Side-chain replacements in an antibody Fv against an RNA polymerase alpha C-terminal domain-containing protein

The starting design is an antibody Fv that sits against a helix and neighbouring loops of its target, a bacterial RNA polymerase alpha subunit C-terminal domain-containing protein. All structures and binding effects are model predictions, and experiments might show otherwise.

Target sequence: MKKKVSSTNRRVCSEGHIFYKSTDCPTCPVCEAAKKPIDGFLSLLSAPARRALENSGIKTAAQLAKRTEAEILQLHGMGKATIPILRSVLKSNKLSFRK

Starting design: VH: EVQLVESGGGLVQPGGSLRLSCAASGFVLNIAEFNWVRQAPGKGLEWVGEINILGNYNTTHYAESVKGRFTISRDDSKNSLYLQMNSLKTEDTAVYYCARFPIGEPFGLLELDDEDPWGQGTTVTVSS VL: DIVMTQTPLSLSVTPGQPASISCKSSQSLEVSDDTYELNWVLQKPGQSPQRLIYEASNRVSGVPDRFSGSGSGTDFTLKISRVEAEDVGVYYCMQDLTINTFGQGTKLEIK

This is the structural model for those sequences.
């Protein structure tokens, strides 16, 4: 069952990006991702989550795929909200978490 | 309303090049899988390639029959995708469609809608 | 490459009757527990293709509930509980686990 966001959460930035936020933070996630100099999927993550993966020797999707979801979630600084992002990264590379 | 519109088809000789466009409206290119699918006259559907977009991060994949000759790219300023076709062969003659599929399992943070728009198609004819 | 084989290749159905289309893959399409990268696509006469089912059994938004997908591993089925005149067209299964590939298509006609 898909969770439908409310129209009151809808935002449109000055570049025309449509996004949904539960807070009044004005930051456009599409624009912020475009400003980051990082070239791989790590740029999609919060600083704690990025550091968690880097400290574990994970810099590529192939390295990420060698770990189980549970192993990743237990890393210090890794939140549950990051897991869906990592699944999408893996899927886009035709990979999945180790079973 | 979400839409995709292909353009840029035409007649080209073998060995030539052509660039197809897929213009998006009603949404911006940010998080989705976009596919190019073609259909030769009187034939079934054949997948050509995809671009998986996660913000600034993206990956591309191509059918073996077009790998090395076709390239998918995005231009966010024009809210468009492109299929650059080089070294065209008569076997590439087809109607070319672009389509958007949502990425991954249901995760509300990155997926804003689940519509699957397809364009109307643009015809490429490769013949001498 | 994963080969997708559809049966039957042609189907003629009286309106109101059920229809069933089989799709078999040359290898398992399982990604995770009970999740399969199998799609069903319809092309109505003179129209662009449209996806009906993703992940073997999930209907795309706006697809009538008379369409249902099922199956696992290498064997998948699309069912139409009551065929309507608007359902005429060619139905394709498509895997997107690896390099995407389509089945040959099944032409559905009304008699």

Binder residues carry H: for the heavy chain or L: for the light chain, and target residues have no prefix. Numbering is sequential along each chain.

In CDR-H2, H:Tyr57 lies against Gly40, Phe41, Leu44 and Val89 and hydrogen-bonds to Asn93, while H:Leu54 meets Leu44, Ser88 and Val89. H:Asn52, H:Thr59 and the framework residue H:His61 gather around Ser92, and H:Glu50 forms a salt bridge with Lys94. CDR-H3 places H:Ile103 on Ser88 and H:Leu112 on Tyr20. From the light chain, L:Glu37 pairs with Lys91, and the backbone of L:Thr98 hydrogen-bonds to Lys94. This is the initial working design, and each variant is built on the working design of the moment.

The first variant combines H:N52P, H:N56D, H:L110F and L:D96T. Per the model, binding moves sharply downward, and no reliable pose emerges. Of the original residues, only H:Asn52 has a firm contact, with Ser92. Proline could remove that contact and distort CDR-H2, but its effect cannot be separated from those of the other replacements.

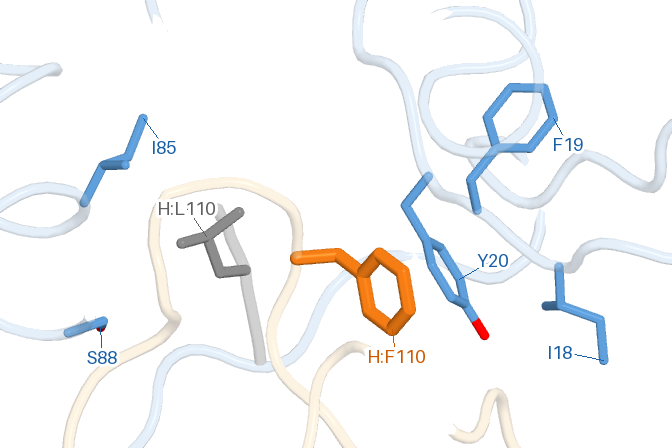
H:L110F on the earlier pose, with the old side chain gray, the new one orange, and target residues including Tyr20, Ile85 and Ser88 blue. These views use one predicted model apiece and draw its polar contacts as dashes; the text counts only contacts that most of the models share.

Following H:Y57F, predicted binding is greatly reduced, and the binder can no longer be placed with confidence. Phenylalanine keeps the ring that lies against Gly40, Phe41, Leu44 and Val89 but lacks the hydroxyl that bonds to Asn93. This suggests that a polar anchor beside the hydrophobic patch helps seat the starting design.

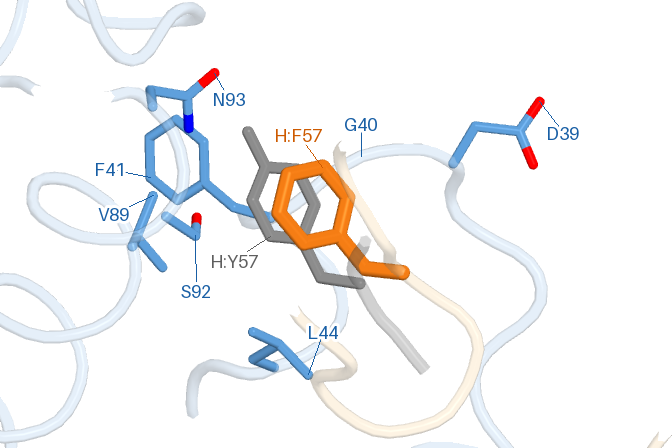
H:Y57F with target Gly40, Phe41, Leu44, Val89 and Asn93.

The H:L112G variant is modelled to bind about as tightly as the working design and is not kept. The pose shifts, the Tyr20 contact disappears and H:Leu54 leaves Ser88, while H:Pro106 settles on Ile85. Either the Tyr20 contact is worth little or the new packing offsets its loss.

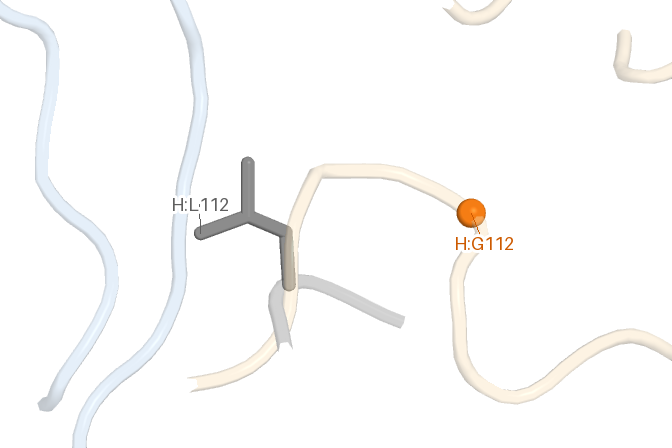
H:L112G, with no target residue near enough to draw.

The L:V31W variant is predicted to associate with the target more readily than the working design. Valine at this CDR-L1 position only grazes Ser96 and Lys99. In a shifted pose, tryptophan rests against Arg87, Lys91 and Ser96 and hydrogen-bonds to the backbone of Leu95. The indole probably suits this site because it can cover the long aliphatic stems of basic residues while donating a hydrogen bond. The replacement is carried forward.

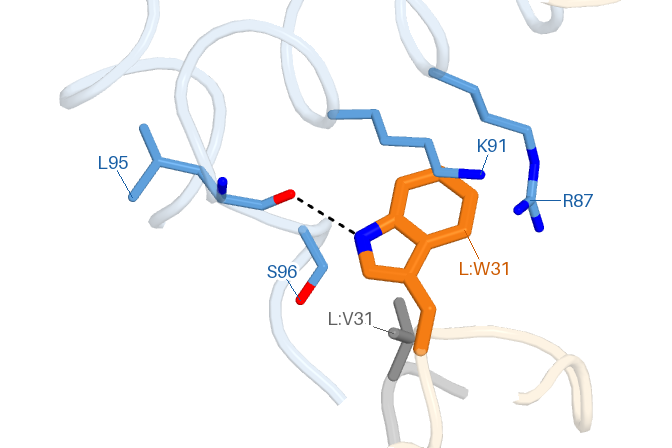
L:V31W with target Arg87, Lys91, Leu95 and Ser96.

With H:N52L, H:Y57V, H:F107W and L:D33E, one would expect far weaker binding than with the working design. No dependable pose is found. The replacements disturb H:Asn52 on Ser92, the H:Tyr57 anchor, H:Phe107 on Leu44 and Ile85, and the salt bridge from L:Asp33 to Arg87. Losing the tyrosine is a plausible cause, given H:Y57F, though any of them may contribute.

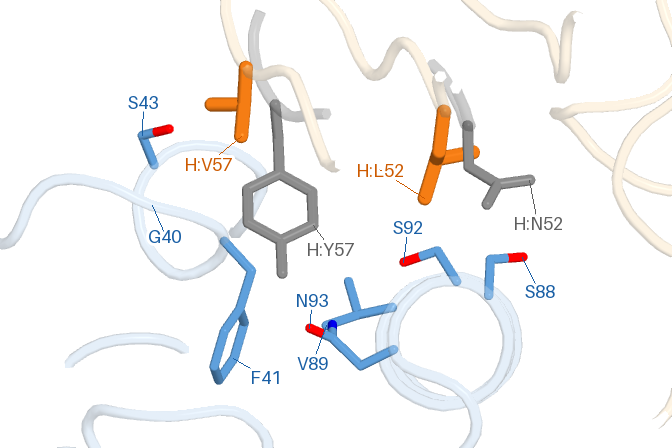
H:Y57V and H:N52L on the earlier pose, with target Phe41, Val89, Ser92 and Asn93.

In comparison to the working design, the binder carrying H:E33K, H:N58Q, L:D33P and L:E37L shows a gain in predicted affinity. L:Pro33 gives up the salt bridge to Arg87, and L:Leu37 keeps the packing against Lys91 without the charge pairing. H:Lys33 brings a like charge near Lys94, while H:Gln58 stays off the target. The pose shifts, and the backbone of L:Trp31 gains a hydrogen bond to Ser96. Several of these changes look unfavorable, so the contacts do not readily explain the gain. All four replacements are carried forward, with none singled out for credit.

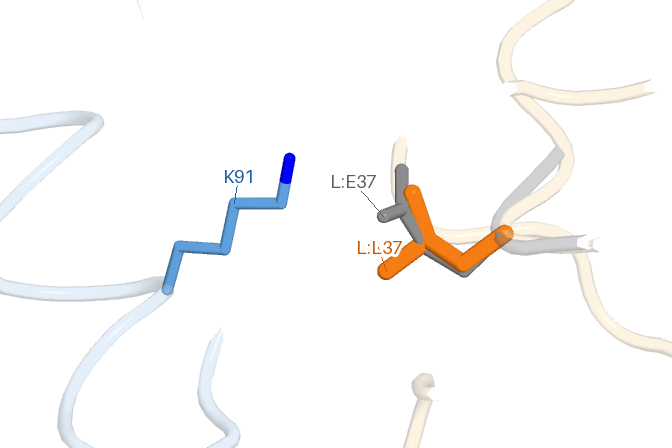
L:E37L with target Lys91, the old binder overlaid on the new pose.

After H:L112Y, modelled binding moves neither up nor down to any clear extent, and the working design stands. H:Leu112 has no lasting target contact in the current pose, and tyrosine finds none either, although H:Ile103 picks up Ser92. Together with the glycine result, this suggests that side-chain size matters little here.

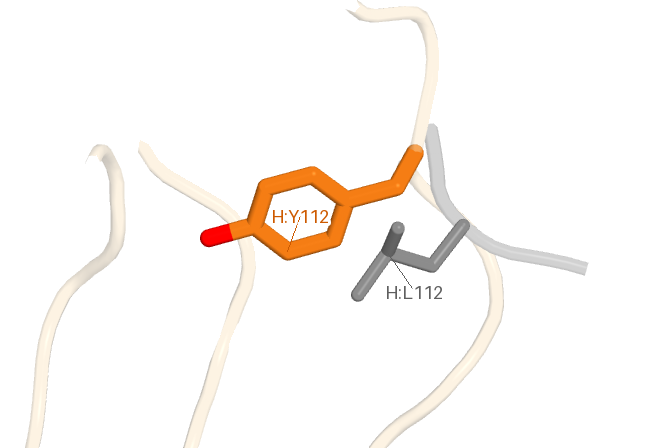
H:L112Y, with no target residue within drawing range.

Following H:N52V, H:L54F, H:Y57K and H:T59S, computed binding is greatly reduced, leaving the pose uncertain. All of these CDR-H2 positions touch the target in the working design, at Ser92 or around Leu44 and Val89. Lysine would bring a charge to the largely nonpolar tyrosine site, and phenylalanine might crowd the neighbouring surface, but their separate effects are unknown.

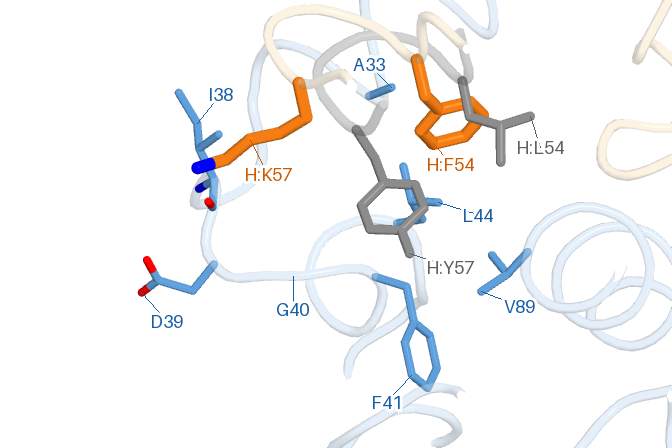
H:Y57K and H:L54F on the earlier pose, with target Gly40, Phe41, Leu44 and Val89.

The H:E50I variant is predicted to bind far less tightly than the working design and has no well-defined pose. Isoleucine cannot replace the salt bridge from H:Glu50 to Lys94. Because the replacement is made alone, it points to this charge pair as a key support. The acid may also temper the repulsion between Lys94 and the nearby H:Lys33.

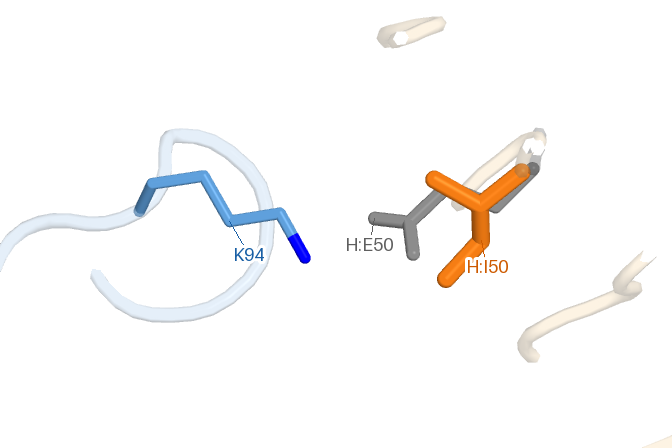
H:E50I on the earlier pose, with target Lys94.

The variant with H:I103N, H:L109F, L:V60D and L:L97Q is computed to associate much less readily than the working design. H:Phe109 gains packing against Ser88, H:Asn103 and L:Gln97 remain marginal contacts, and L:Asp60 is away from the target. These small differences do not account for so large a loss. Trading hydrophobic residues for polar ones might unsettle the binder's own loops.

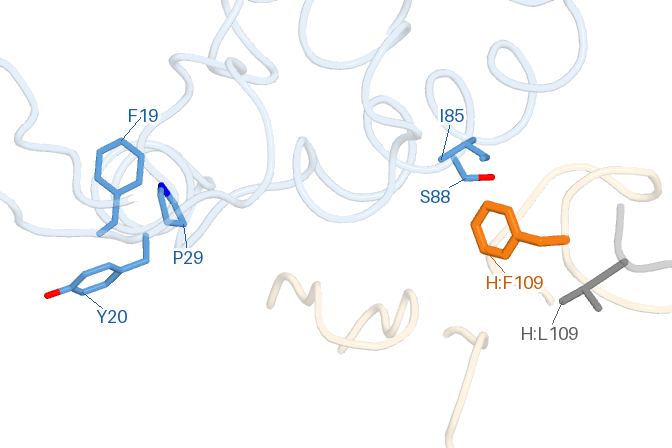
H:L109F with target Phe19, Tyr20, Pro29, Ile85 and Ser88.

One would expect the L:R59D variant to bind about as tightly as the working design, which is retained. Neither arginine nor aspartate at this CDR-L2 position holds a contact with the target. Although the binding site is rich in basic residues, added negative charge seems to offer little without a partner in reach.

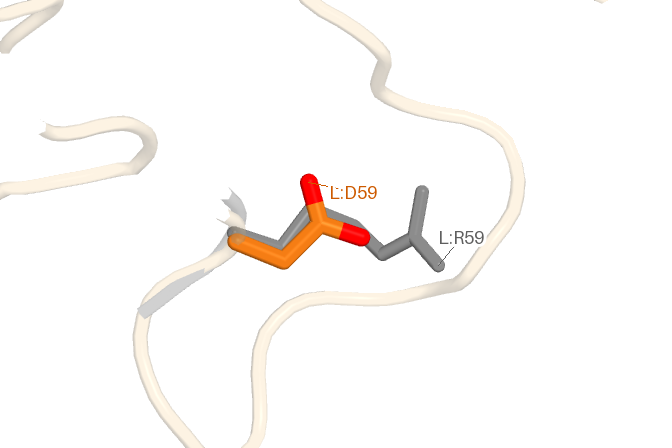
L:R59D, with no target residue close enough to show.

Compared with the working design, the binder carrying H:E111Q shows essentially no change in predicted affinity and is set aside. This CDR-H3 residue has no persistent target contact as either acid or amide, which is consistent with its charge being dispensable.

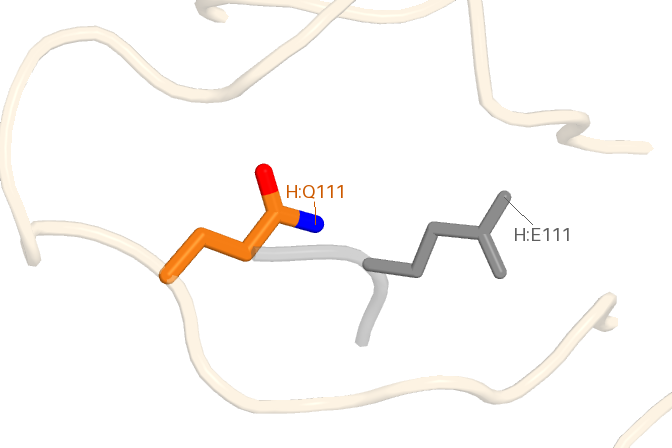
H:E111Q, with no target residue near enough to appear.

Per the model, binding after H:G55L moves upward. Glycine at this CDR-H2 position makes no stable contact, whereas leucine reaches Leu44. The pose shifts, and H:Leu54 releases Leu44 while staying on Ser88 and Val89. The adjacent leucines apparently cover this hydrophobic surface better than H:Leu54 does alone. H:G55L joins the working design.

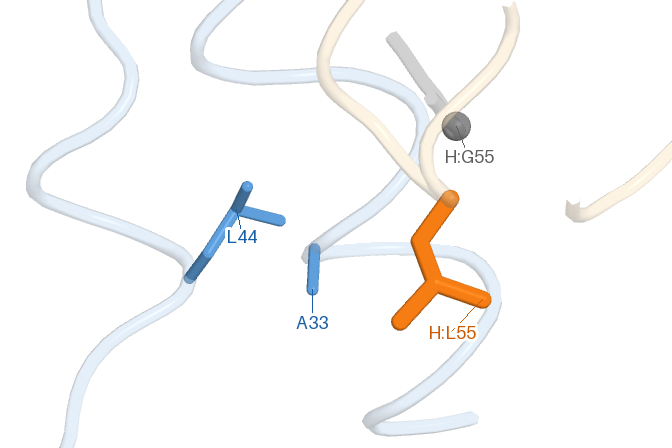
H:G55L with target Ala33 and Leu44.

Following H:E105D, H:P106E, H:F107L and L:L97G, predicted binding is reduced. The shorter H:Asp105 loses the packing and salt bridge with Arg87, which H:Glu106 takes over at the expense of the proline's contact with Pro84. H:Leu107 keeps Ile85 and Ser88 but does not reach Leu44, and L:Gly97 only brushes Lys94, as leucine does. In the shifted pose, H:Leu54 regains Leu44, and L:Asp96 and L:Asn100 form hydrogen bonds to Lys94. These additions may fail to repay the lost CDR-H3 packing, though no single replacement can be blamed.

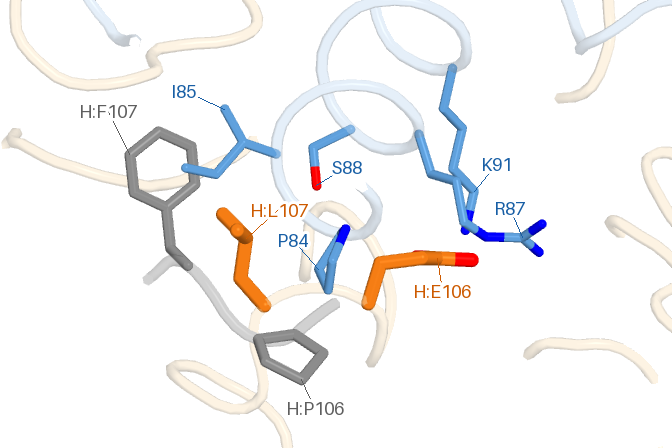
H:P106E and H:F107L with target Pro84, Ile85, Arg87 and Ser88, the old binder overlaid on the new pose.

The L:E30Y variant is modelled to bind about as tightly as the working design and is not adopted. Tyrosine lies against Lys99, which glutamate scarcely reaches, but the neighbouring L:Trp31 loses its backbone hydrogen bond to Ser96. The gain and the loss may cancel.

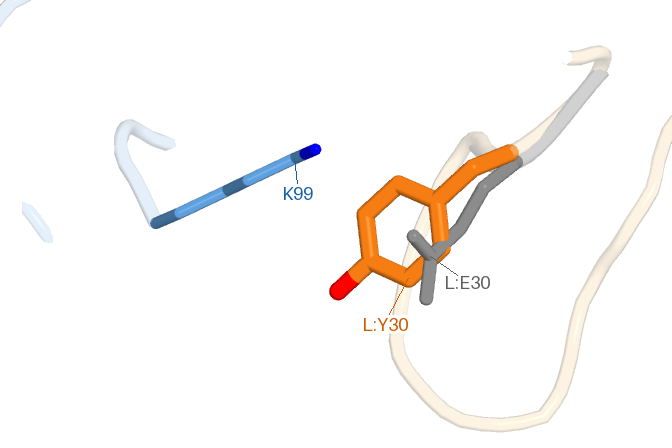
L:E30Y with target Lys99, the old binder overlaid on the new pose.

The H:Y57M variant is predicted to associate less readily than the working design. Methionine keeps Gly40 and Leu44 but loses Phe41, Val89 and the hydrogen bond to Asn93, and H:Thr59 no longer packs against Ser92. A flexible nonpolar chain thus appears to fill only part of the tyrosine's role. The penalty is milder than for H:Y57F, but the working design has since changed, so the two cannot be ranked directly.

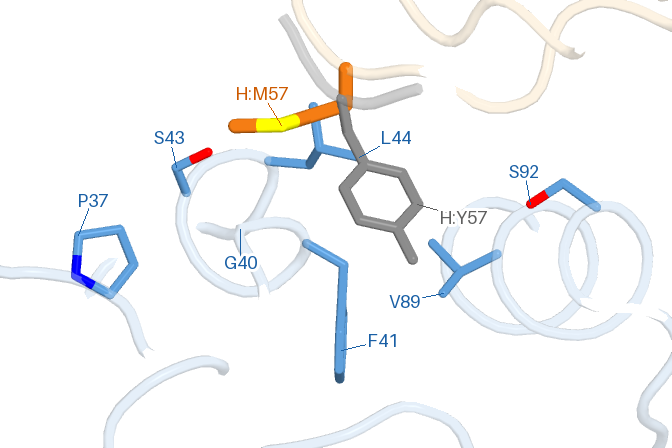
H:Y57M with target Gly40, Phe41, Leu44, Val89 and Ser92.

With H:L54F, H:N56D, H:Y57V and H:P106S, one would expect much weaker binding than with the working design. The model settles on no trustworthy pose. Valine offers neither the reach nor the hydroxyl of H:Tyr57, and the contacts of H:Leu54 with Ser88 and Val89 and of H:Pro106 with Pro84 are also at risk. H:Asn56 is only peripheral. The result fits the sensitivity of the tyrosine position without isolating it.

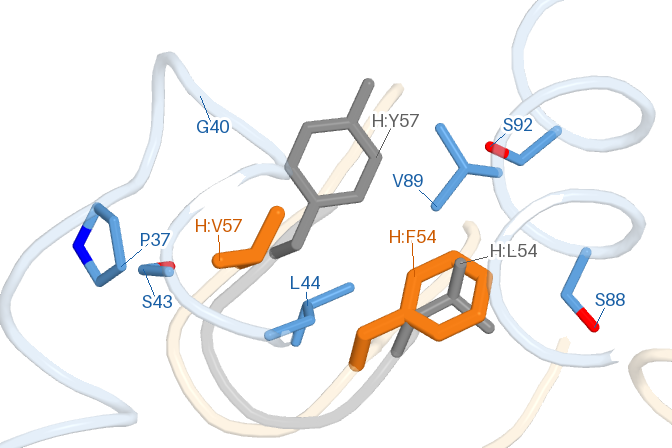
H:Y57V and H:L54F on the earlier pose, with target Gly40, Leu44, Ser88 and Val89.

In comparison to the working design, the binder carrying L:T98G shows no appreciable change in computed affinity, and threonine stays. This CDR-L3 residue bonds to Lys94 through its backbone, and glycine preserves that bond, which probably explains why the side chain can be spared.

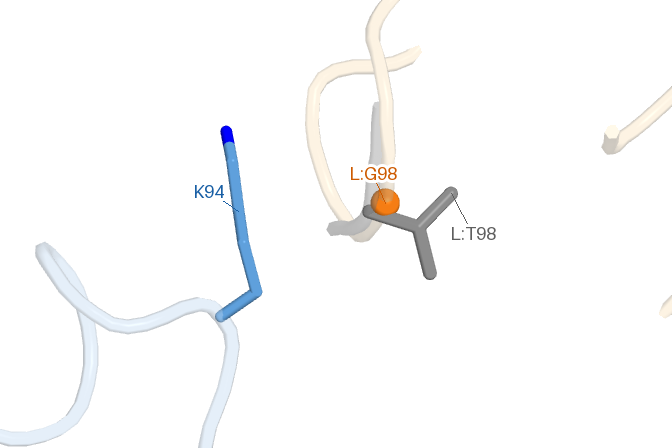
L:T98G with target Lys94.

The best design overall is the working design reached with H:G55L, which also carries H:E33K, H:N58Q, L:V31W, L:D33P and L:E37L. It is predicted to bind far better than the starting design, and its interface is modelled with confidence.

Final design: VH: EVQLVESGGGLVQPGGSLRLSCAASGFVLNIAKFNWVRQAPGKGLEWVGEINILLNYQTTHYAESVKGRFTISRDDSKNSLYLQMNSLKTEDTAVYYCARFPIGEPFGLLELDDEDPWGQGTTVTVSS VL: DIVMTQTPLSLSVTPGQPASISCKSSQSLEWSPDTYLLNWVLQKPGQSPQRLIYEASNRVSGVPDRFSGSGSGTDFTLKISRVEAEDVGVYYCMQDLTINTFGQGTKLEIK

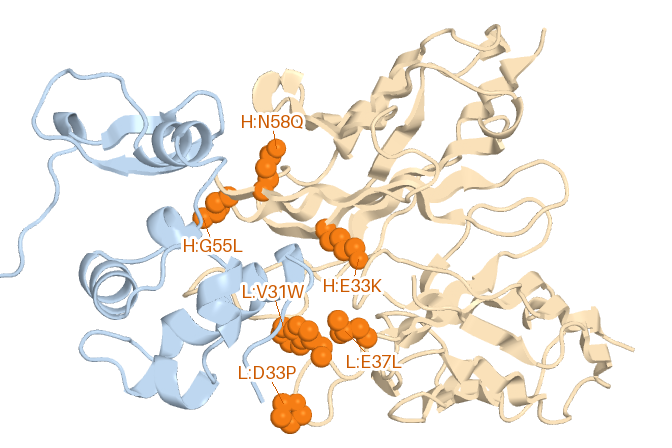
The whole final complex, with the target pale blue, the binder pale orange and the side chains that differ from the start as orange spheres.

The predictions favor a binder that covers the target's hydrophobic patch around Phe41, Leu44, Ile85 and Val89 and secures its polar rim. H:Tyr57 is central, supplying a ring for the patch and a hydroxyl for Asn93. Nonpolar side chains at H:Leu54, H:Leu55 and H:Phe107 extend the coverage, with H:Pro106 on Pro84, while H:Asn52, H:Thr59 and H:His61 surround Ser92. Among these, only H:Tyr57 and H:Leu55 are tested by single replacements.

At the target's basic residues, the predictions favor an acid at H:Glu50 for Lys94 and a large aromatic hydrogen-bond donor at L:Trp31, against Arg87 and Lys91. H:Glu105 and L:Glu55 form salt bridges with Arg87 and Lys91, respectively, in the final design, where L:Pro33 and L:Leu37 manage without a charge. Replacements at H:Glu111, H:Leu112, L:Glu30, L:Arg59 and L:Thr98 make little predicted difference. The changes to avoid are removing the acid that faces Lys94, replacing H:Tyr57, and altering several contact residues of CDR-H2 or CDR-H3 at once.